Client: The site I have in mind features a loop tyrosine, on a DUF192 domain-containing protein from a Clostridiales bacterium.

The target: MKNYTNITKEGRIILENVRVAGTYFGRLRGLMMKKSFGGDGGLLLLPCRQIHTFMMKFPIDAVFLSREQEVVHIERALMPGRVTPYIKNAWSVLEAAIGFAGEYGLEVGDRLRLEGRGSPDEQ

The starting minibinder: SIEEQIEILEKLNKALIKIFDKLRKIAEEEGSEEAVELGFVVLGLIHIVNEELSKLHDEEEAEKAAAQ

Here is the predicted structure of the unmutated complex.
């Protein structure tokens, strides 16, 4: 069963039904993006410090988060066929629809919260 | 040292990204199948460098924790 979470900023839900890809599938997930998020609100890759959009068919916003869920880097309107910088202080990357970061005014330094994560088997 | 290795790999990662971007532009502007194939090879190299950087950063964190 795949894990899902919501993302909040300052107590406000900004993204729902984000699929969580663990270490087992994290980097491979970034290589095999579907036509869209397919009903999911987004994709959270962890551990992850760099992504690429090879084989993707649509642009995304990518938000890089530290272990403490602080925004440390943002790629806005990342087009298919690109590779991001390696962000050494990132631990995870949140992939969402283009415009997401702008819609919620996300900036480096913002703190996000993940809700709905649990133990490995219960999640 | 781990710091020296990280520095070298970070520089390599940046250079490979620049090469990838140039190959992508050549493929788009000139329709070059060779540029597409080489771009895929460079992407594979970026993946390898990414994996090594992640291992070294994990090692660096473990050394700092052990020195506390």
């Amino acid at each position: 069963m795949k894990n899902y979470t919501n993302i909040t900023k300052e107590g406000r839900i900004i993204l729902e039904n984000v699929r969580v890809a663990g270490t087992y599938f994290g980097r491979l997930r970034g290589l095999m993006m579907k036509k869209s998020f397919g009903g999911d609100g987004g994709l959270l890759l962890l551990p992850c410090r760099q992504i690429h959009t090879f084989m993707m068919k649509f642009p995304i916003d990518a938000v890089f988060l530290s272990r403490e869920q602080e925004v440390v880097h943002i790629e806005r309107a990342l087009m298919p066929g690109r590779v991001t910088p390696y962000i050494k202080n990132a631990w995870s990357v949140l992939e969402a629809a283009i415009g997401f970061a702008g819609e919620y005014g996300l900036e480096v330094g913002d703190r996000l919260r993940l809700e709905g994560r649990g133990s490995p088997d219960e999640q | 040292s781990i710091e020296e290795q990280i520095e070298i790999l970070e520089k390599l990662n940046k250079a490979l990204i620049k090469i990838f971007d140039k190959l992508r532009k050549i493929a788009e502007e000139e329709g070059s199948e060779e540029a597409v194939e080489l771009g895929f090879v460079v992407l594979g190299l970026i993946h390898i460098v990414n994996e090594e950087l992640s291992k070294l950063h994990d090692e660096e964190e473990a050394e700092k924790a052990a020195a506390q």

Consultant: That is target Tyr86. Every structure and outcome here is computed rather than measured.

Client: Binder Ile46 rests against target Val83. Is it true that I46Y would leave binding unaffected?

Consultant: No, predicted binding drops sharply, and no reliable complex emerges. The ring probably needs more room than this spot offers.

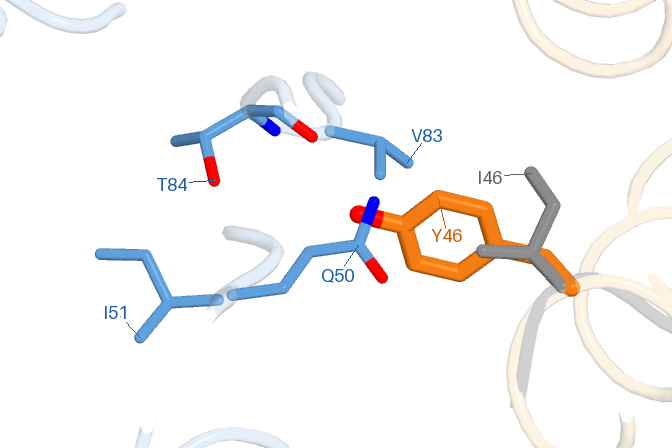
I46Y, overlaid on the earlier pose near target Gln50, Ile51, Val83 and Thr84, with the old side chain gray, the new orange and target residues blue. Throughout, dashed lines are the polar contacts of just the one model drawn; the discussion ignores those that don't recur across predictions.

Client: Binder Asn50 hydrogen-bonds to target Gln50 and touches Tyr86; binder His57 meets target Tyr86 and Lys88. Could N50A+H57Y cost some grip?

Consultant: No, the modelled grip tightens, making this the incumbent, the design we build on. Ala50 and Tyr57 keep the packing, and binder Asp58 gains a salt bridge to target Arg67. The larger ring may cover more surface, but neither mutation is isolated.

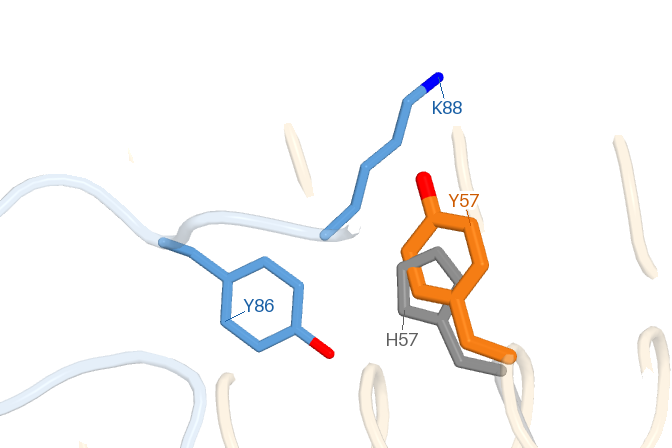
H57Y beside target Tyr86 and Lys88.

Client: Binder Leu53 also leans on target Tyr86. Would L53K tighten or loosen the grip?

Consultant: Loosen it greatly, the predictions say, leaving no convincing pose. Lysine likely puts a charge where a nonpolar contact is needed.

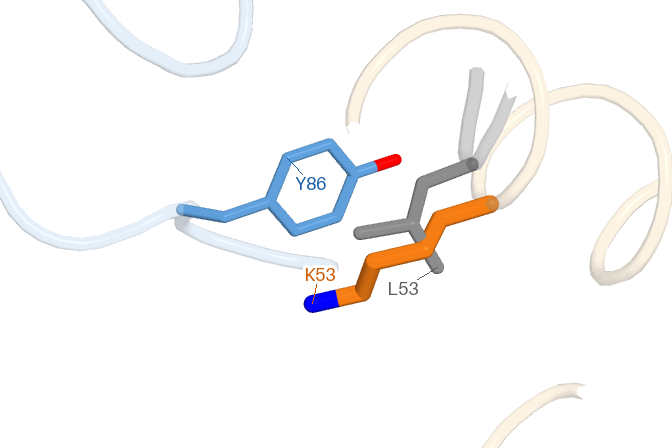
L53K beside target Tyr86.

Client: Binder Phe20 contacts target Val83. Would F20S leave binding unchanged?

Consultant: No, predicted binding rises, so we keep it. Ser20 only grazes target Phe54 and Val83. Binder Phe40 gains target Met55, while binder Glu51 loses its salt bridge to target Arg27. Less bulk may let the helices settle better.

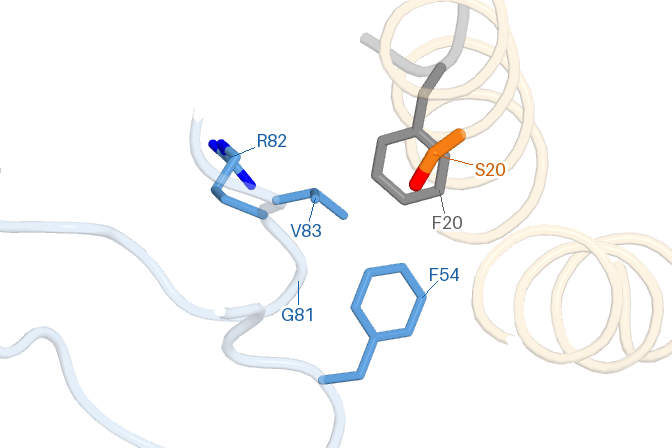
F20S near target Phe54, Gly81, Arg82 and Val83.

Client: Binder Asn13 hydrogen-bonds to target Gln50, and binder Tyr57 lies against target Tyr86 and Lys88. Could N13T+Y57Q weaken the hold?

Consultant: Yes, severely in the model, with no trustworthy placement. Threonine may fall short of the hydrogen bond, and glutamine lacks a ring; either could be responsible.

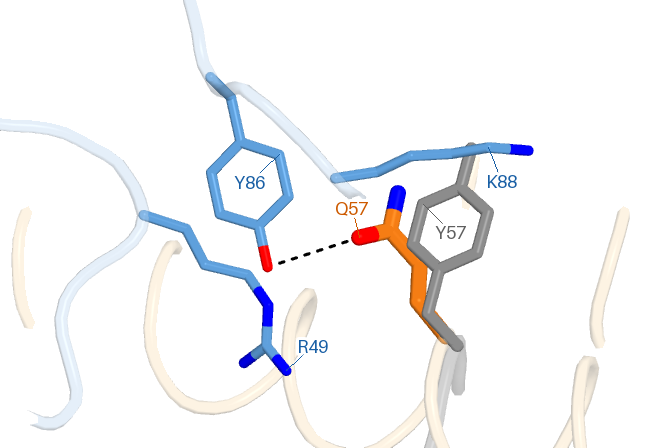
Y57Q near target Arg49, Tyr86 and Lys88.

Client: Binder His47 now touches target Leu28. Which way would H47I move the grip?

Consultant: It is predicted to tighten, and this variant becomes the incumbent. Ile47 merely brushes target His52, so the contacts don't explain the gain.

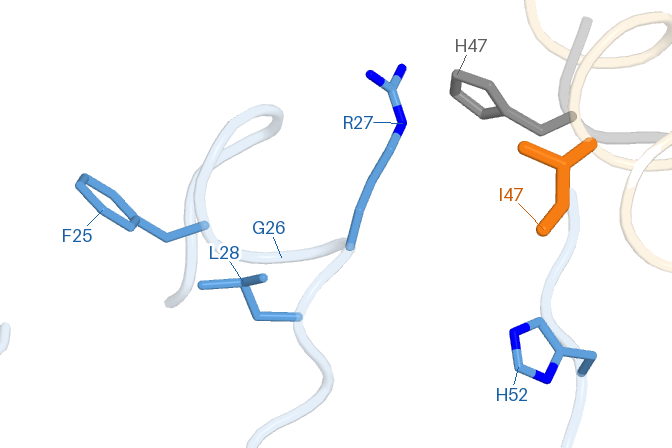
H47I near target Phe25, Gly26, Arg27, Leu28 and His52.

Client: Binder Gly39 skims target Phe54, and binder Ser54 hydrogen-bonds to target Arg49 and Tyr86. Would binding be unaffected by G39Y+S54M?

Consultant: No, computed binding falls steeply, and the pose becomes uncertain. Tyrosine could crowd the interface, or methionine could forfeit serine's side-chain hydrogen bonds.

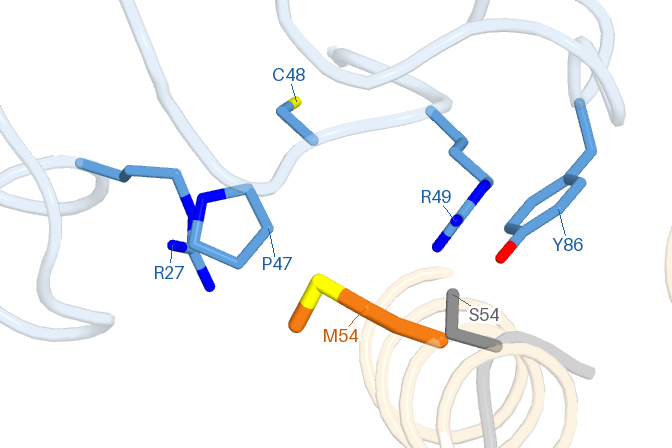
S54M among target Arg27, Pro47, Cys48, Arg49 and Tyr86.

Client: Could E51Y+S54W cost grip? It replaces that same serine and binder Glu51, which has no stable contact.

Consultant: Yes, the predicted loss is large. Tyr51 reaches target Tyr24, and Trp54 meets target Pro47, Cys48, Arg49 and Trp91. But only a backbone hydrogen bond remains at 54, and binder Asp58 loses target Arg49. Added packing apparently cannot replace those polar links.

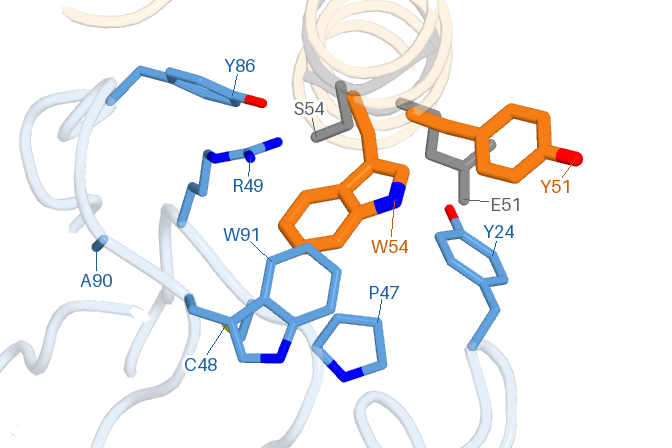
E51Y+S54W among target Tyr24, Pro47, Cys48, Arg49, Tyr86, Ala90 and Trp91.

Client: Binder Ala50 touches target Tyr86, and binder Asp58 pairs with target Arg49 and Arg67. Would A50G+D58E tighten or loosen things?

Consultant: Loosen them, by prediction. Gly50 hardly reaches the tyrosine, and Glu58 loses the salt bridges, just grazing target Trp91. Acid length may matter, though glycine can also destabilize a helix.

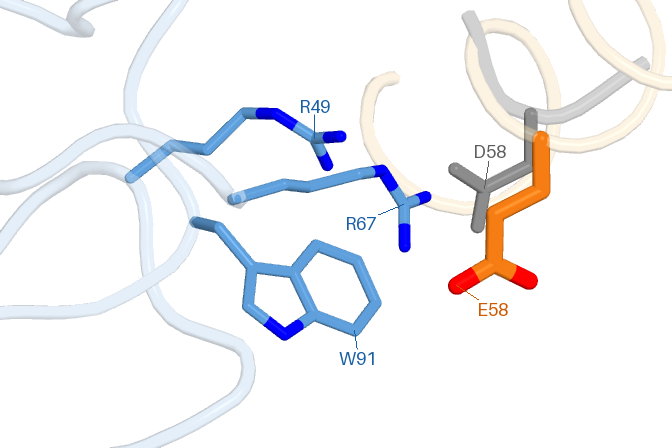
D58E near target Arg49, Arg67 and Trp91.

Client: Binder Glu52 has no lasting contact, and binder Ser54 still bonds to target Arg49 and Tyr86. Is E52G+S54D neutral?

Consultant: No, predicted binding rises, and both mutations carry forward. Asp54 forms salt bridges with target Arg27 and Arg49 and keeps the Tyr86 hydrogen bonds; binder Ile47 gains target Arg27. Gly52 makes no steady contact, so charge pairing is the likelier, though unisolated, cause.

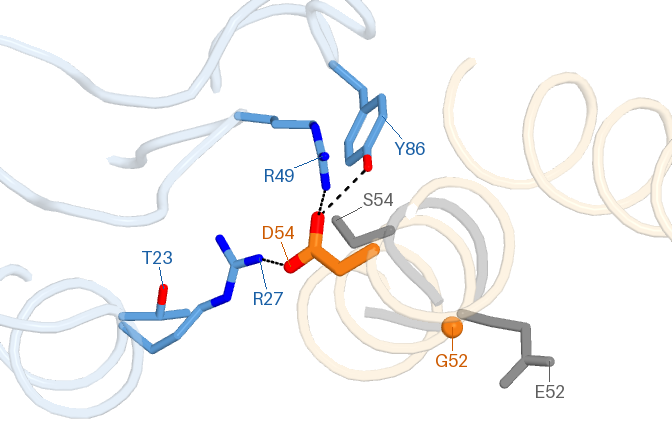
E52G+S54D near target Thr23, Arg27, Arg49 and Tyr86.

Client: Binder Phe40 sits against target Phe54 and Met55. Could F40Y weaken the hold?

Consultant: No, the modelled grip stays about the same, and we retain the incumbent. Tyr40 touches the same residues, so the ring seems to be what counts.

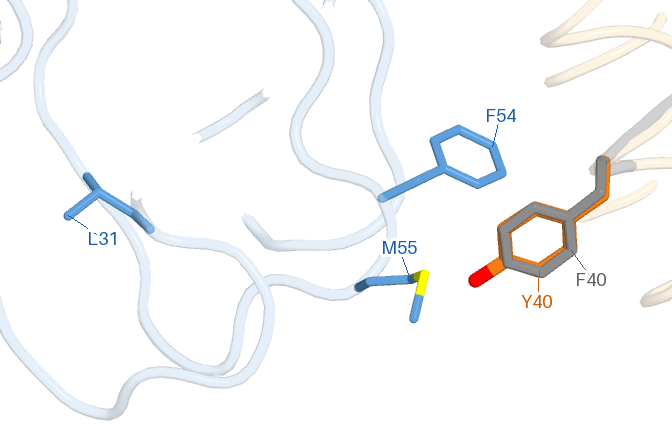
F40Y near target Leu31, Phe54 and Met55.

Client: Binder Ser20 lightly touches target Phe54 and Val83. Would S20K tighten or loosen the grip?

Consultant: Loosen it considerably, in the model. Lys20 presses on target Phe54. Binder Phe40 loses target Met55, and binder Ile47 shifts from target Arg27 to His52. Like phenylalanine, lysine may be too large here.

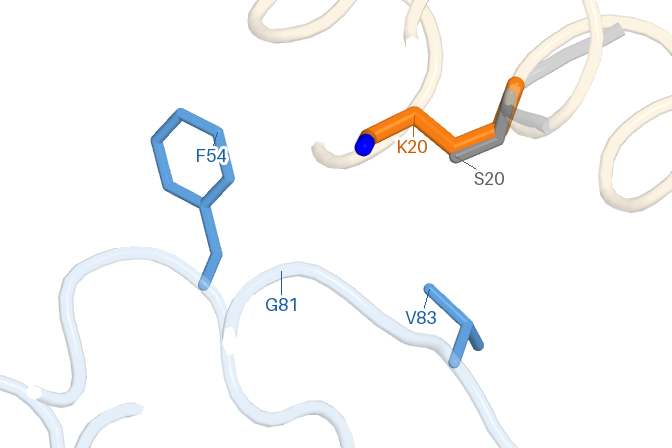
S20K near target Phe54, Gly81 and Val83.

Client: Binder Asn13 bonds to target Gln50, and binder Ile46 contacts target Val83. Would N13K+I46T leave binding as it is?

Consultant: No, predicted binding plunges, without a dependable pose. Lysine may disrupt the hydrogen bond, while threonine offers valine less nonpolar surface. Their effects can't be separated.

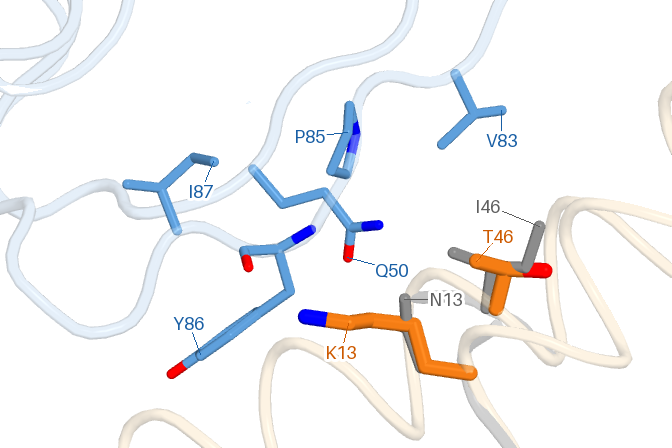
N13K+I46T, overlaid on the earlier pose near target Gln50, Val83, Pro85, Tyr86 and Ile87.

Client: Binder Glu51 now grazes target Arg27, and binder Asp54 engages target Arg27, Arg49 and Tyr86. Could E51R+D54P cost grip?

Consultant: Yes, a great deal is predicted to go, and no credible complex forms. Proline removes the acid and probably distorts the helix; the new arginine may repel target Arg27.

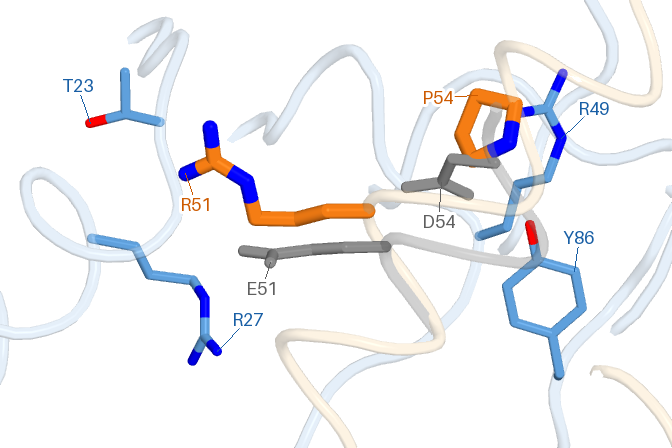
E51R+D54P near target Thr23, Arg27, Arg49 and Tyr86.

Client: Binder Ala50 rests on target Tyr86, while binder Gly52 has no regular partner. Tighter or looser with A50S+G52E?

Consultant: Likely neither, by prediction, so the incumbent stays. Ser50 trades that packing for a hydrogen bond to target Gln50, and Glu52 finds no steady partner. Binder Ile17 gains target Val83 as binder Ile47 loses target Arg27. These exchanges may cancel.

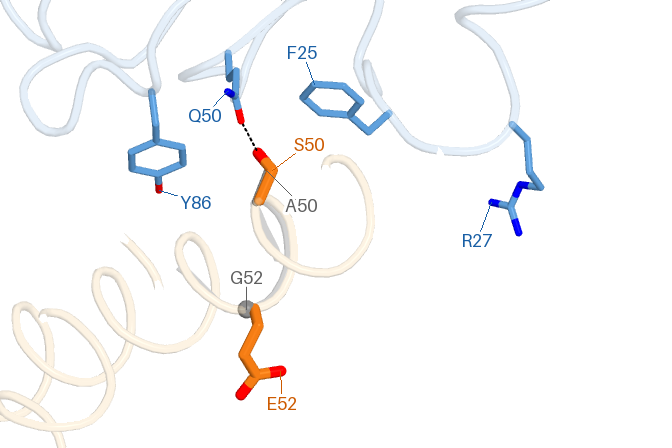
A50S+G52E near target Phe25, Arg27, Gln50 and Tyr86.

Client: Binder Leu53 contacts target Tyr86, and binder Glu61 pairs with target Arg67. Would L53I+E61A leave binding unaffected?

Consultant: No, computed binding drops. Ile53 still meets the tyrosine, but Ala61 loses the salt bridge. Binder Ile47 and Asp58 lose target Arg27 and Arg49 respectively, and binder Asp54 loses its backbone bond to target Tyr86. Either mutation might unseat the helix.

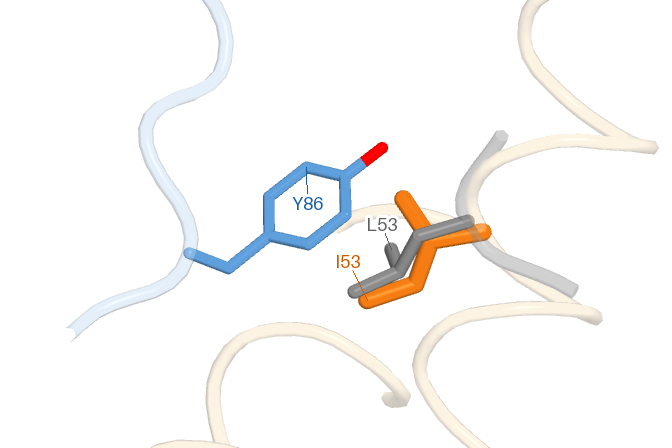
L53I beside target Tyr86.

Client: Binder Ile17 skims target Gln50, Val83, Thr84 and Pro85; binder Asp54 links target Arg27, Arg49 and Tyr86. Could I17V+D54E loosen the grip?

Consultant: Yes, the predicted grip loosens. Val17 loses target Pro85, and Glu54 keeps only target Arg27. Binder Asp58 and Glu61 lose their salt bridges too. The longer acid plausibly fits poorly, though valine may contribute.

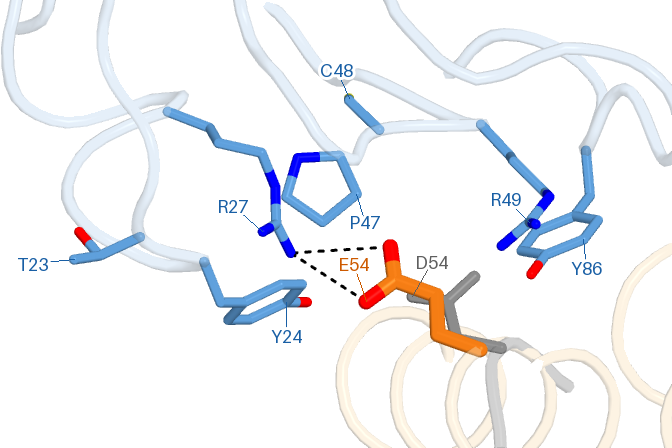
D54E among target Thr23, Tyr24, Arg27, Pro47, Cys48, Arg49 and Tyr86.

Client: Which design comes out best overall?

Consultant: The one carrying F20S+H47I+N50A+E52G+S54D+H57Y, predicted to bind far better than the start, with a confidently modelled interface.

Its sequence: SIEEQIEILEKLNKALIKISDKLRKIAEEEGSEEAVELGFVVLGLIIIVAEGLDKLYDEEEAEKAAAQ

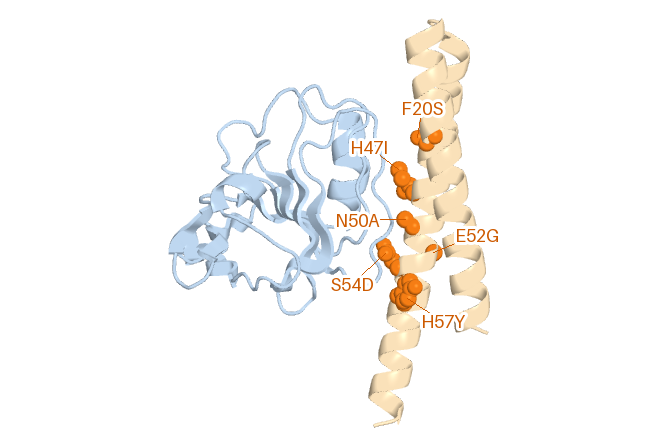
The final complex, with the target pale blue, the binder pale orange and side chains that differ from the start as orange spheres.

Client: So what does this target want?

Consultant: The predictions favor a helix that packs around target Tyr86, with alanine at binder position 50 (serine seems tolerated), leucine at 53 and tyrosine at 57. They favor acids facing target Arg27, Arg49 and Arg67: binder Asp54, Asp58 and Glu61. Much of that evidence comes from paired mutations.

Elsewhere, the favored binder has Asn13 bonding to target Gln50, Ile46 against target Val83, isoleucine at 47 and a small residue at 20. An aromatic ring at 40 and the unvaried Leu43 cover target Phe54.

Avoid bulk at binder positions 20 and 46, and lysine at 53. On paired evidence, also be wary of large residues at 39 and 54, proline at 54, and lengthening either aspartate to glutamate.